# A nanobody against a tRNA ligase phosphodiesterase domain-containing protein

Target sequence: MQPSTSKGILWGVIQSPLTIPKRYPYGTPHHITLQFGVEREDWKHLEGVEFQASTLYEAWNSKIQAMTVRIPPSIPCQIKTPHISISWRDGVKPYESNLMLASEFDSQIIVSAYKFKIEFLEWIA

Starting nanobody (VHH): DVQLVESGGGLVQPGGSLRLSCAASESIVGTNDMAWYRQGPGEQRELVAVILIDGRLIYADSVKGRFTISRDNAKNMVYLLMSNLRPEDTAVYYCNRLRGGPWGQGTQVTVSS

A model of the two together, with the target as the first chain:
Amino acid sequence: MQPSTSKGILWGVIQSPLTIPKRYPYGTPHHITLQFGVEREDWKHLEGVEFQASTLYEAWNSKIQAMTVRIPPSIPCQIKTPHISISWRDGVKPYESNLMLASEFDSQIIVSAYKFKIEFLEWIA
Amino acid sequence: DVQLVESGGGLVQPGGSLRLSCAASESIVGTNDMAWYRQGPGEQRELVAVILIDGRLIYADSVKGRFTISRDNAKNMVYLLMSNLRPEDTAVYYCNRLRGGPWGQGTQVTVSS
């Protein structure tokens, strides 16, 4: 009998309306990634926890728009620049926000806050 | 624990200038995104200026062109040069890591004729 593994993404799903105007035609702001490629059993105790994250700066390039956030210290996050992807051009994947944030982007500070609930997205094996 | 000491605030006339300083008790300035925040009476603390680890500067629209954030990594200091000050800039100013806490006591800036 082999042990079963349940890998996936621990993320905060937005519970408040996002009021930041979209720059591109595609995208529905949905979540902040907290832990990527992790075992659900190690993080199951956080599922359902609610938290507020304050905004820091909006970032965008020619393809994608994201909002960077400050997460409470009590919420574990492995992502160096936590963010919520807002909008993108056709054919762009929302994970490209990570590439943009590590390279060149335009930015502006936005002062706001949004509510999130922790959920786990299980990968299909 | 990191301690942050802000200084350089005071009473200034509209159009005037001030230079705020922030001393950190630990070597955090060169290894973190650093920021200045401000808080008016009864308001929430708001982000006004950021200096990223890679040196990129980001400003709130309300201060863009008037405020300049800078740092001295060797001295573990962050600065905010404020020019062309307006009454709406009146607040207690705080520095911190962009995603950090705890907060220092801040430094009061009052812009009044």
């Amino acid at each position: 009998m082999q042990p079963s593994t349940s890998k996936g993404i621990l993320w905060g799903v937005i519970q408040s309306p996002l009021t930041i105007p979209k720059r591109y035609p595609y995208g529905t702001p949905h979540h902040i990634t907290l832990q990527f490629g992790v075992e659900r059993e190690d993080w199951k105790h956080l599922e359902g926890v609610e938290f507020q994250a304050s905004t820091l700066y909006e970032a965008w390039n020619s393809k994608i728009q994201a909002m960077t956030v400050r997460i409470p210290p009590s919420i574990p996050c492995q992502i160096k620049t936590p963010h919520i992807s807002i909008s993108w051009r056709d054919g762009v994947k929302p994970y490209e926000s990570n590439l943009m944030l590590a390279s060149e982007f335009d930015s502006q500070i936005i002062v706001s806050a949004y509510k999130f609930k922790i959920e786990f997205l299980e990968w299909i094996a | 624990d990191v301690q942050l000491v802000e200084s350089g605030g005071g009473l200034v006339q509209p159009g005037g200038s001030l230079r705020l300083s922030c001393a950190a008790s630990e070597s955090i300035v060169g290894t973190n995104d650093m920021a200045w925040y401000r808080q008016g009476p009864g308001e929430q603390r708001e982000l006004v200026a950021v200096i990223l680890i890679d040196g990129r500067l980001i400003y709130a629209d309300s201060v863009k062109g008037r405020f300049t954030i800078s740092r001295d990594n060797a001295k573990n200091m962050v600065y905010l040069l404020m020019s062309n000050l307006r009454p709406e800039d009146t607040a207690v100013y705080y520095c911190n890591r962009l995603r950090g806490g705890p907060w220092g006591q801040g430094t009061q800036v009052t812009v009044s004729s």

Residues are numbered sequentially along each chain, with no antibody numbering scheme. The site on the target includes strand residues L56, Y57, V69, R70, S107 to I109 and V111, loop residues between I71 and P82, and a helix and loop from L101 to F105. The starting nanobody meets it with CDR2, CDR3 and framework residues E46, L47 and A60.

All structures and binding effects described here are computed, with no measurement behind them. Each step makes replacements in the nanobody and is compared with the baseline, the best design up to that point.

## CDR2 and CDR3 across the target's strands

Step 1 combines I58T, L98K and G100D. In CDR2, I58 lies against target Y57, S107, Q108 and I109. In CDR3, L98 touches target L56, and the G100 backbone hydrogen-bonds to target R70. The predicted effect is strongly negative, and the variant has no reliable pose. Polar groups replace two hydrophobic contacts, a plausible cause, though the three replacements cannot be separated.

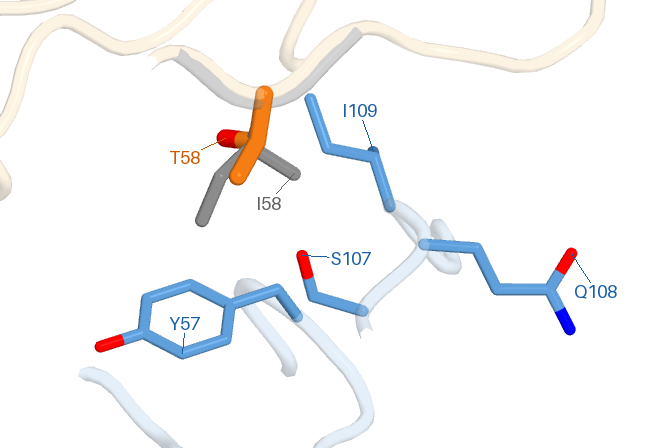
I58T overlaid on the earlier pose near target Y57, S107, Q108 and I109, with the old side chain gray, the new one orange and target residues blue. In every panel, a dashed line is a polar contact in that particular model; the text counts only contacts that most of the models share.

Step 2 changes the starting design by R99P and G100N. R99 rests on target L56, T81 and P82 and hydrogen-bonds to the V69 backbone, while G100 bonds to R70. The ranking is about the same, so neither replacement is carried forward. P99 touches target P82, and N100 touches R70 and bonds to the I71 backbone. Binder N96, P99 and G101 all hydrogen-bond to R70. The new contacts seem to roughly offset those lost.

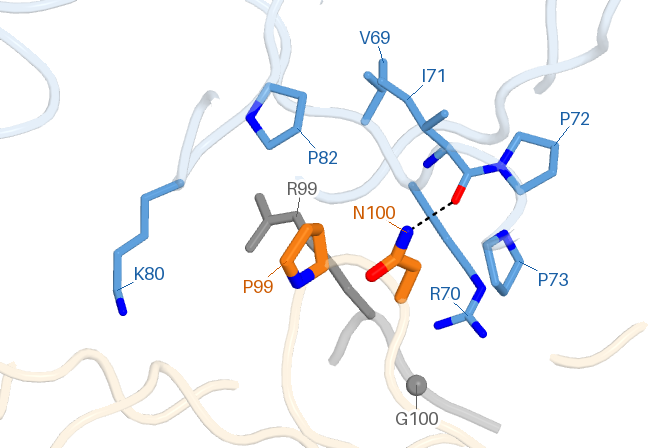
R99P and G100N beside target V69, R70, I71 and P82.

Step 3 makes L52F and Y59I in CDR2, where L52 contacts target Y57 and Y59 only grazes target I109. The variant ranks far worse, and its placement is uncertain. A phenyl ring may be too bulky beside Y57, although the replacement at 59 could also matter.

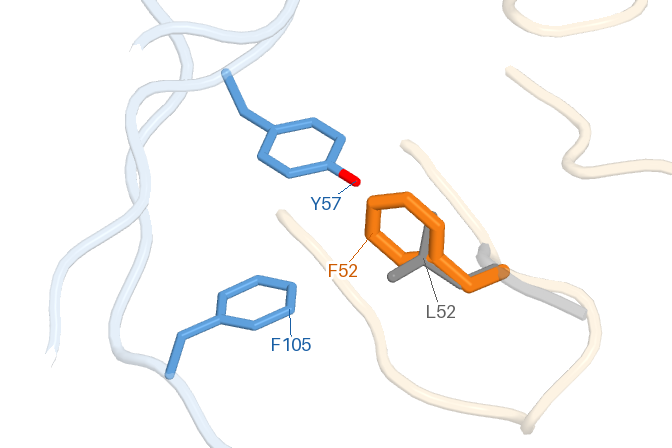
L52F superimposed on the earlier pose, with target Y57 and F105.

Step 4 pairs V50Y with G101V. Both original residues sit at the fringe of contact, V50 by target I109 and G101 by target R70. The result is a large predicted loss, with no dependable complex. Both replacements add bulk, so crowding is possible, and valine also restricts a backbone that glycine leaves flexible.

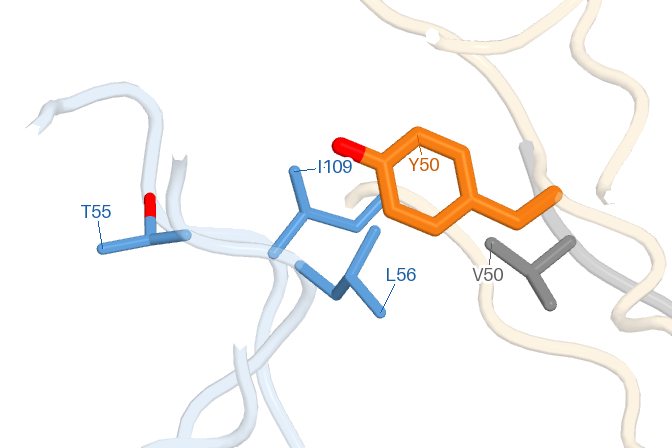
V50Y near target T55, L56 and I109.

## The side chains facing target L56 and Y57

Step 5 introduces L52I and L98F, replacing the leucines that touch target Y57 and L56, respectively. This design is far inferior by the score and does not dock convincingly. Both positions remain hydrophobic, which suggests that shape matters at one or both: isoleucine branches closer to the backbone, and phenylalanine is larger and flat.

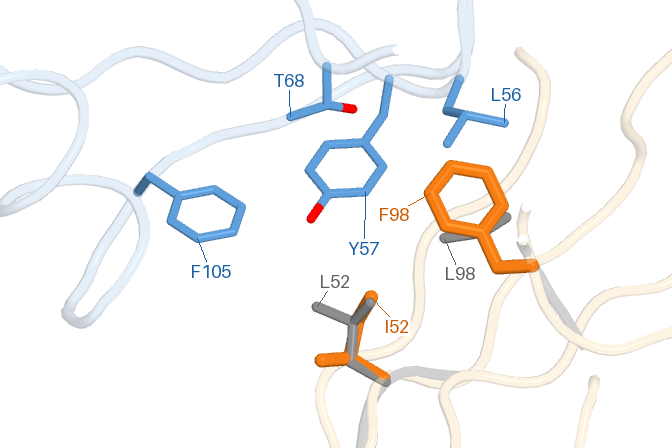
L98F and L52I set onto the earlier pose, with target L56, Y57, T68 and F105.

Step 6 joins L98F to Y59H. L98 sits against target L56, and Y59 brushes target I109. The variant is predicted to bind much more weakly, in no well-defined orientation. L98F is common to this step and the previous one, which makes it a suspect, but it is never tested alone.

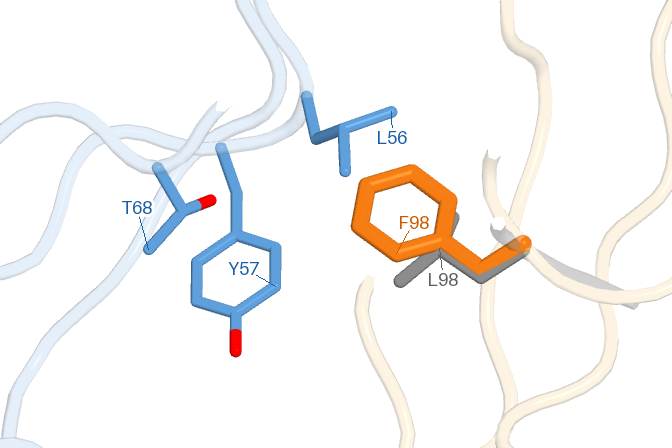
L98F overlaid on the earlier pose beside target L56, Y57 and T68.

Step 7 swaps two isomers, I58L and L98I. The old I58 spans target Y57 and S107 to I109, and the old L98 meets target L56. The predicted effect is sharply negative, and no trustworthy pose emerges. Size and hydrophobicity are unchanged, so branching probably matters at one position at least.

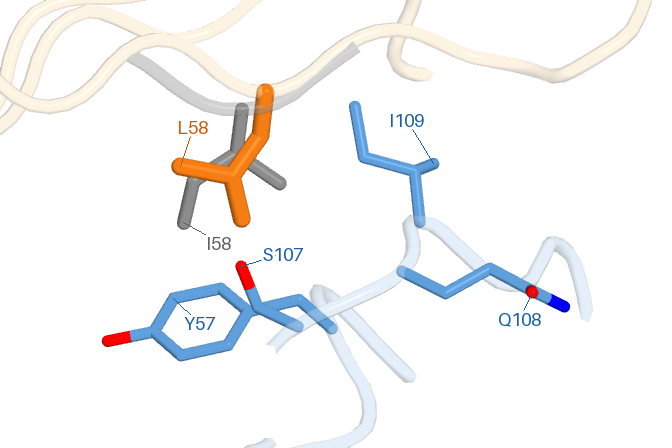
I58L with target Y57, S107, Q108 and I109.

Step 8 applies L52P and R99D. L52 touches target Y57, while R99 reaches target L56, T81, P82 and the V69 backbone. A large predicted loss follows, leaving the binding mode unresolved. Proline may distort CDR2, and a short, charged aspartate may suit the surface around L56 and P82 poorly.

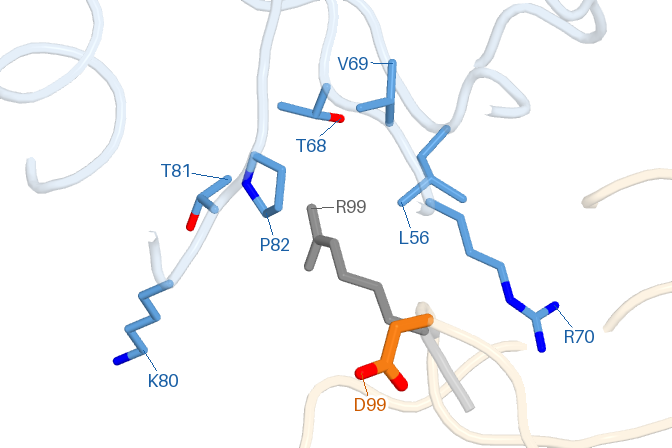
R99D placed on the earlier pose, among target L56, V69, R70, T81 and P82.

Step 9 alters CDR2 with L52G, R56V and I58Y. L52 and I58 both contact target Y57, with I58 extending to S107, Q108 and I109. Binder R56 lies on target F105 and hydrogen-bonds to the S103 backbone. The design ranks much worse and cannot be placed reliably. Glycine removes a side chain, valine cannot make the arginine's hydrogen bond, and tyrosine adds bulk, any of which could contribute.

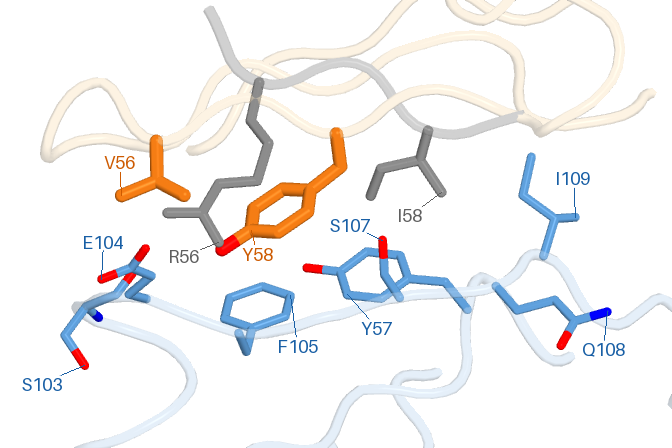
I58Y and R56V facing target Y57, S103, F105, S107 and I109.

## CDR3 and the loop from target R70 to P82

Step 10 brings together L52F, L98K and R99L. The outgoing L52 touches target Y57, L98 touches target L56, and R99 contacts L56, T81, P82 and the V69 backbone. By the score the variant is far inferior, with no credible pose. Charge beside the hydrophobic L56 is one possible cause, but L52F has also appeared in a large loss, and R99L removes a hydrogen-bonding group.

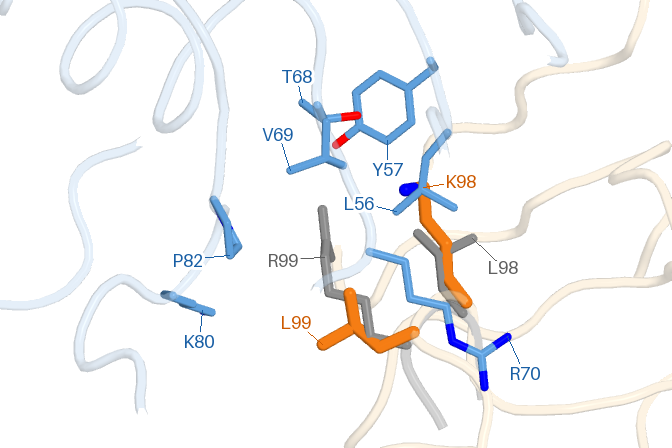
R99L and L98K superimposed on the earlier pose, with target L56, V69, R70 and P82.

Step 11 combines N96D with R99P and G100N. N96 has no steady contact with the target, R99 holds the V69 backbone and touches L56, T81 and P82, and G100 bonds to R70. The predicted effect is positive, and this design becomes the baseline.

D96 forms a salt bridge with target R70, which also gains contacts from binder G101 and W103. P99 makes a backbone-to-backbone hydrogen bond with target I71 and touches P82, while N100 lies on I71 and bonds to the I75 backbone. Binder I58 loses target Q108, and A60 loses I109. Step 2 differs only by lacking N96D, so the aspartate accounts for the gain in this setting, probably by pairing with the positive charge of R70.

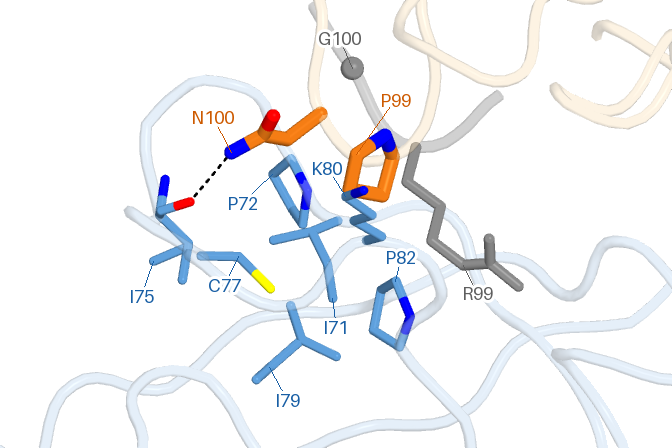
R99P and G100N near target I71, I75, K80 and P82, with the old binder overlaid on the new pose.

Step 12 makes P99K, N100Q and G101R in the new baseline. These three positions hydrogen-bond to the target's I71 backbone, I75 backbone and R70, respectively. Binding is predicted to be far weaker, and the pose is uncertain. Two added positive charges near target R70 and K80 may be repelled, and the loop also loses proline's rigidity.

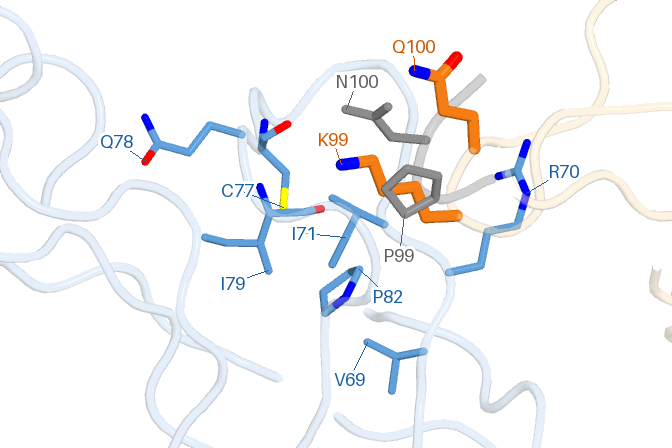
P99K and N100Q set onto the earlier pose, beside target R70, I71, C77 and P82.

## CDR2 along target Y57 and F105, and the flanks of CDR3

Step 13 consists of I58M, Y59A and P102W. I58 contacts target Y57 and I109, Y59 grazes I109, and binder P102 is only just within reach of target R70 and P73. The variant ranks worse. M58 touches Y57, S107 and I109, A59 remains marginal, and W102 rests on P73. Since contacts are kept or added, they do not explain the loss.

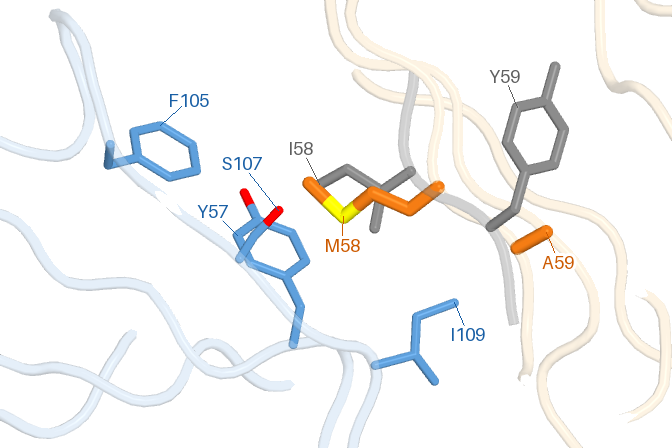
I58M and Y59A with target Y57, F105, S107 and I109.

Step 14 introduces I58K and G101Q. I58 sits against target Y57 and I109, and the G101 backbone bonds to target R70. The predicted loss is large, and no reliable complex forms in the model. Lysine brings a charge to a hydrophobic patch, and glutamine may crowd the CDR3 loop.

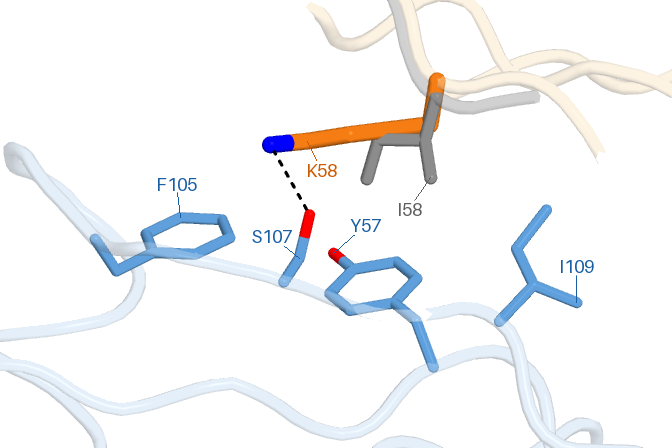
I58K facing target Y57, F105, S107 and I109.

Step 15 uses R56K and G101A. Binder R56 touches target F105 and bonds to the S103 backbone, while G101 bonds to R70. The score is essentially unchanged, and the baseline stands. K56 still lies on F105 and now bonds to its backbone, A101 keeps the bond to R70, and N100 picks up target P73. Both replacements appear to preserve the roles of the old residues.

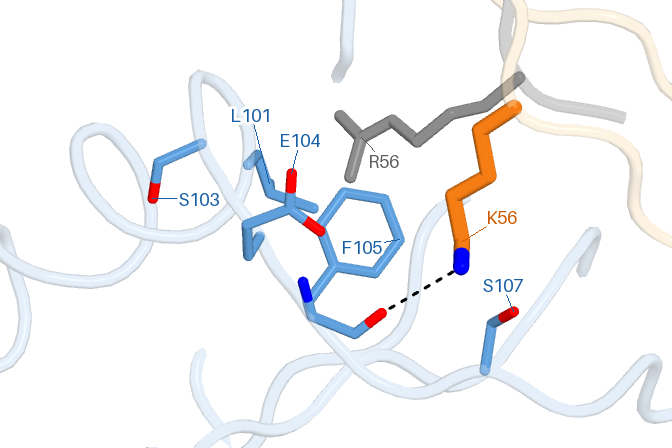
R56K near target L101, S103, E104 and F105.

Step 16 pairs V29I with L52N. V29, in CDR1, makes no steady target contact, and L52 touches target Y57. This variant is superior by the score and takes over as the baseline.

I29 also stays clear of the target, and N52 only skims Y57, L101 and F105. The new contacts arise elsewhere: binder D33 hydrogen-bonds to target T81, V50 meets Y57, and I53 meets K80. A small polar residue at 52 may let CDR2 settle differently, although an indirect effect of V29I cannot be excluded.

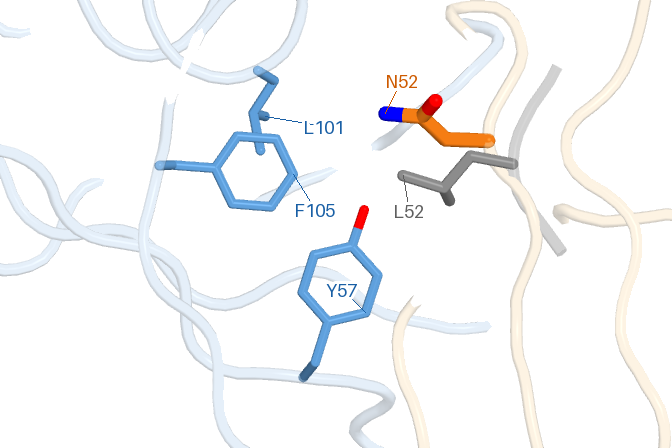
L52N beside target Y57, L101 and F105.

Step 17 makes V50T, R56S and D96Y. In this baseline V50 touches target Y57, binder R56 lies on E104 and F105 with a salt bridge to E104, and D96 pairs with R70. The predicted effect is strongly negative, with no dependable pose. Neither salt bridge can survive these replacements, and a hydrophobic contact turns polar. Given step 11, losing D96 is probably part of the cause.

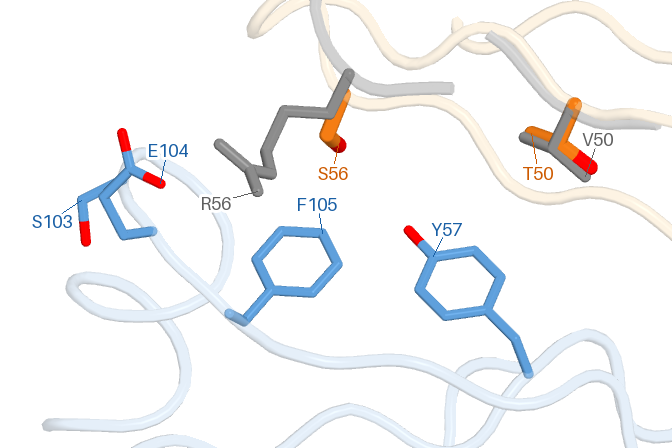
R56S and V50T overlaid on the earlier pose, with target Y57, S103, E104 and F105.

Step 18 combines Y59T and N100Q. Y59 brushes target I109, while N100 touches target I71 and bonds to the I75 backbone. The design is predicted to bind more tightly, and both replacements are kept.

T59 remains at the edge of I109. Q100 retains the asparagine's contacts and adds a hydrogen bond to the target P72 backbone. Binder L47 gains target V111 and P99 gains K80, while R56 loses its salt bridge with E104. Glutamine's longer reach is a plausible reason, though Y59T may share the credit. The presence of N100Q here suggests that the loss in step 12 owes more to P99K or G101R.

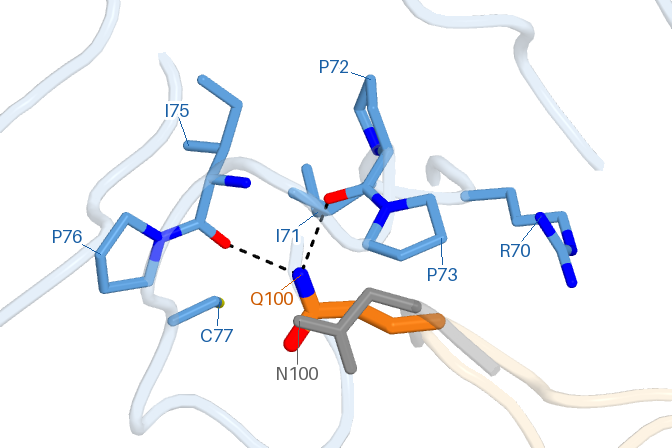
N100Q with target R70, I71, P72, P73 and I75.

## The resulting interface

The best design overall comes from step 18: DVQLVESGGGLVQPGGSLRLSCAASESIIGTNDMAWYRQGPGEQRELVAVINIDGRLITADSVKGRFTISRDNAKNMVYLLMSNLRPEDTAVYYCDRLPQGPWGQGTQVTVSS

It carries V29I, L52N, Y59T, N96D, R99P and N100Q, the last at a position that starts as glycine. It ranks far better than the starting nanobody, and its interface is predicted with confidence.

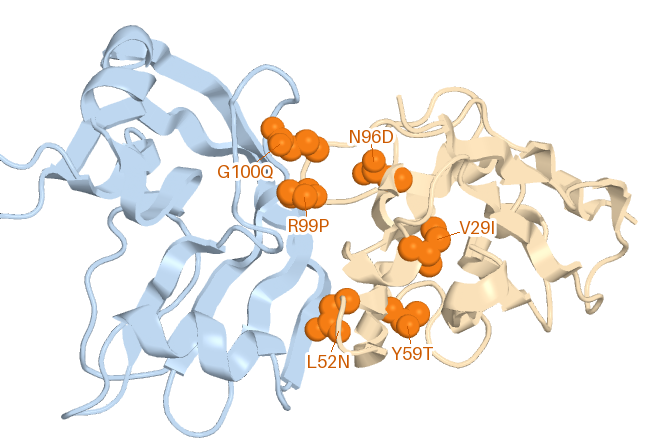
The whole final complex, with the target pale blue, the binder pale orange and side chains that differ from the start as orange spheres.

## What the predictions favor

The clearest preference is for aspartate at binder position 96, opposite target R70, with binder L98 and W103 also lying against that arginine. Next to it, the predictions favor proline at 99 and an amide side chain at 100, which together hydrogen-bond to the backbone of target I71, P72 and I75. Glycine or alanine suits binder position 101.

Target L56, Y57 and I109 call for aliphatic side chains, supplied by binder L47, V50, I58 and L98. Every variant that changes 50, 58 or 98 ranks worse, even with isomers, although each also carries other replacements. At the rim, the predictions favor a long basic residue at binder 56 against target F105, and asparagine at 52, which bonds to the target L101 backbone in the final model. Binder D33, I53 and D54 add contacts with target T81, K80 and A102.

The changes to avoid, judging from these combined replacements, are charge or aromatic bulk at binder 58 and 98, side chains larger than alanine at 101, short side chains at 56, and loss of the negative charge that faces target R70.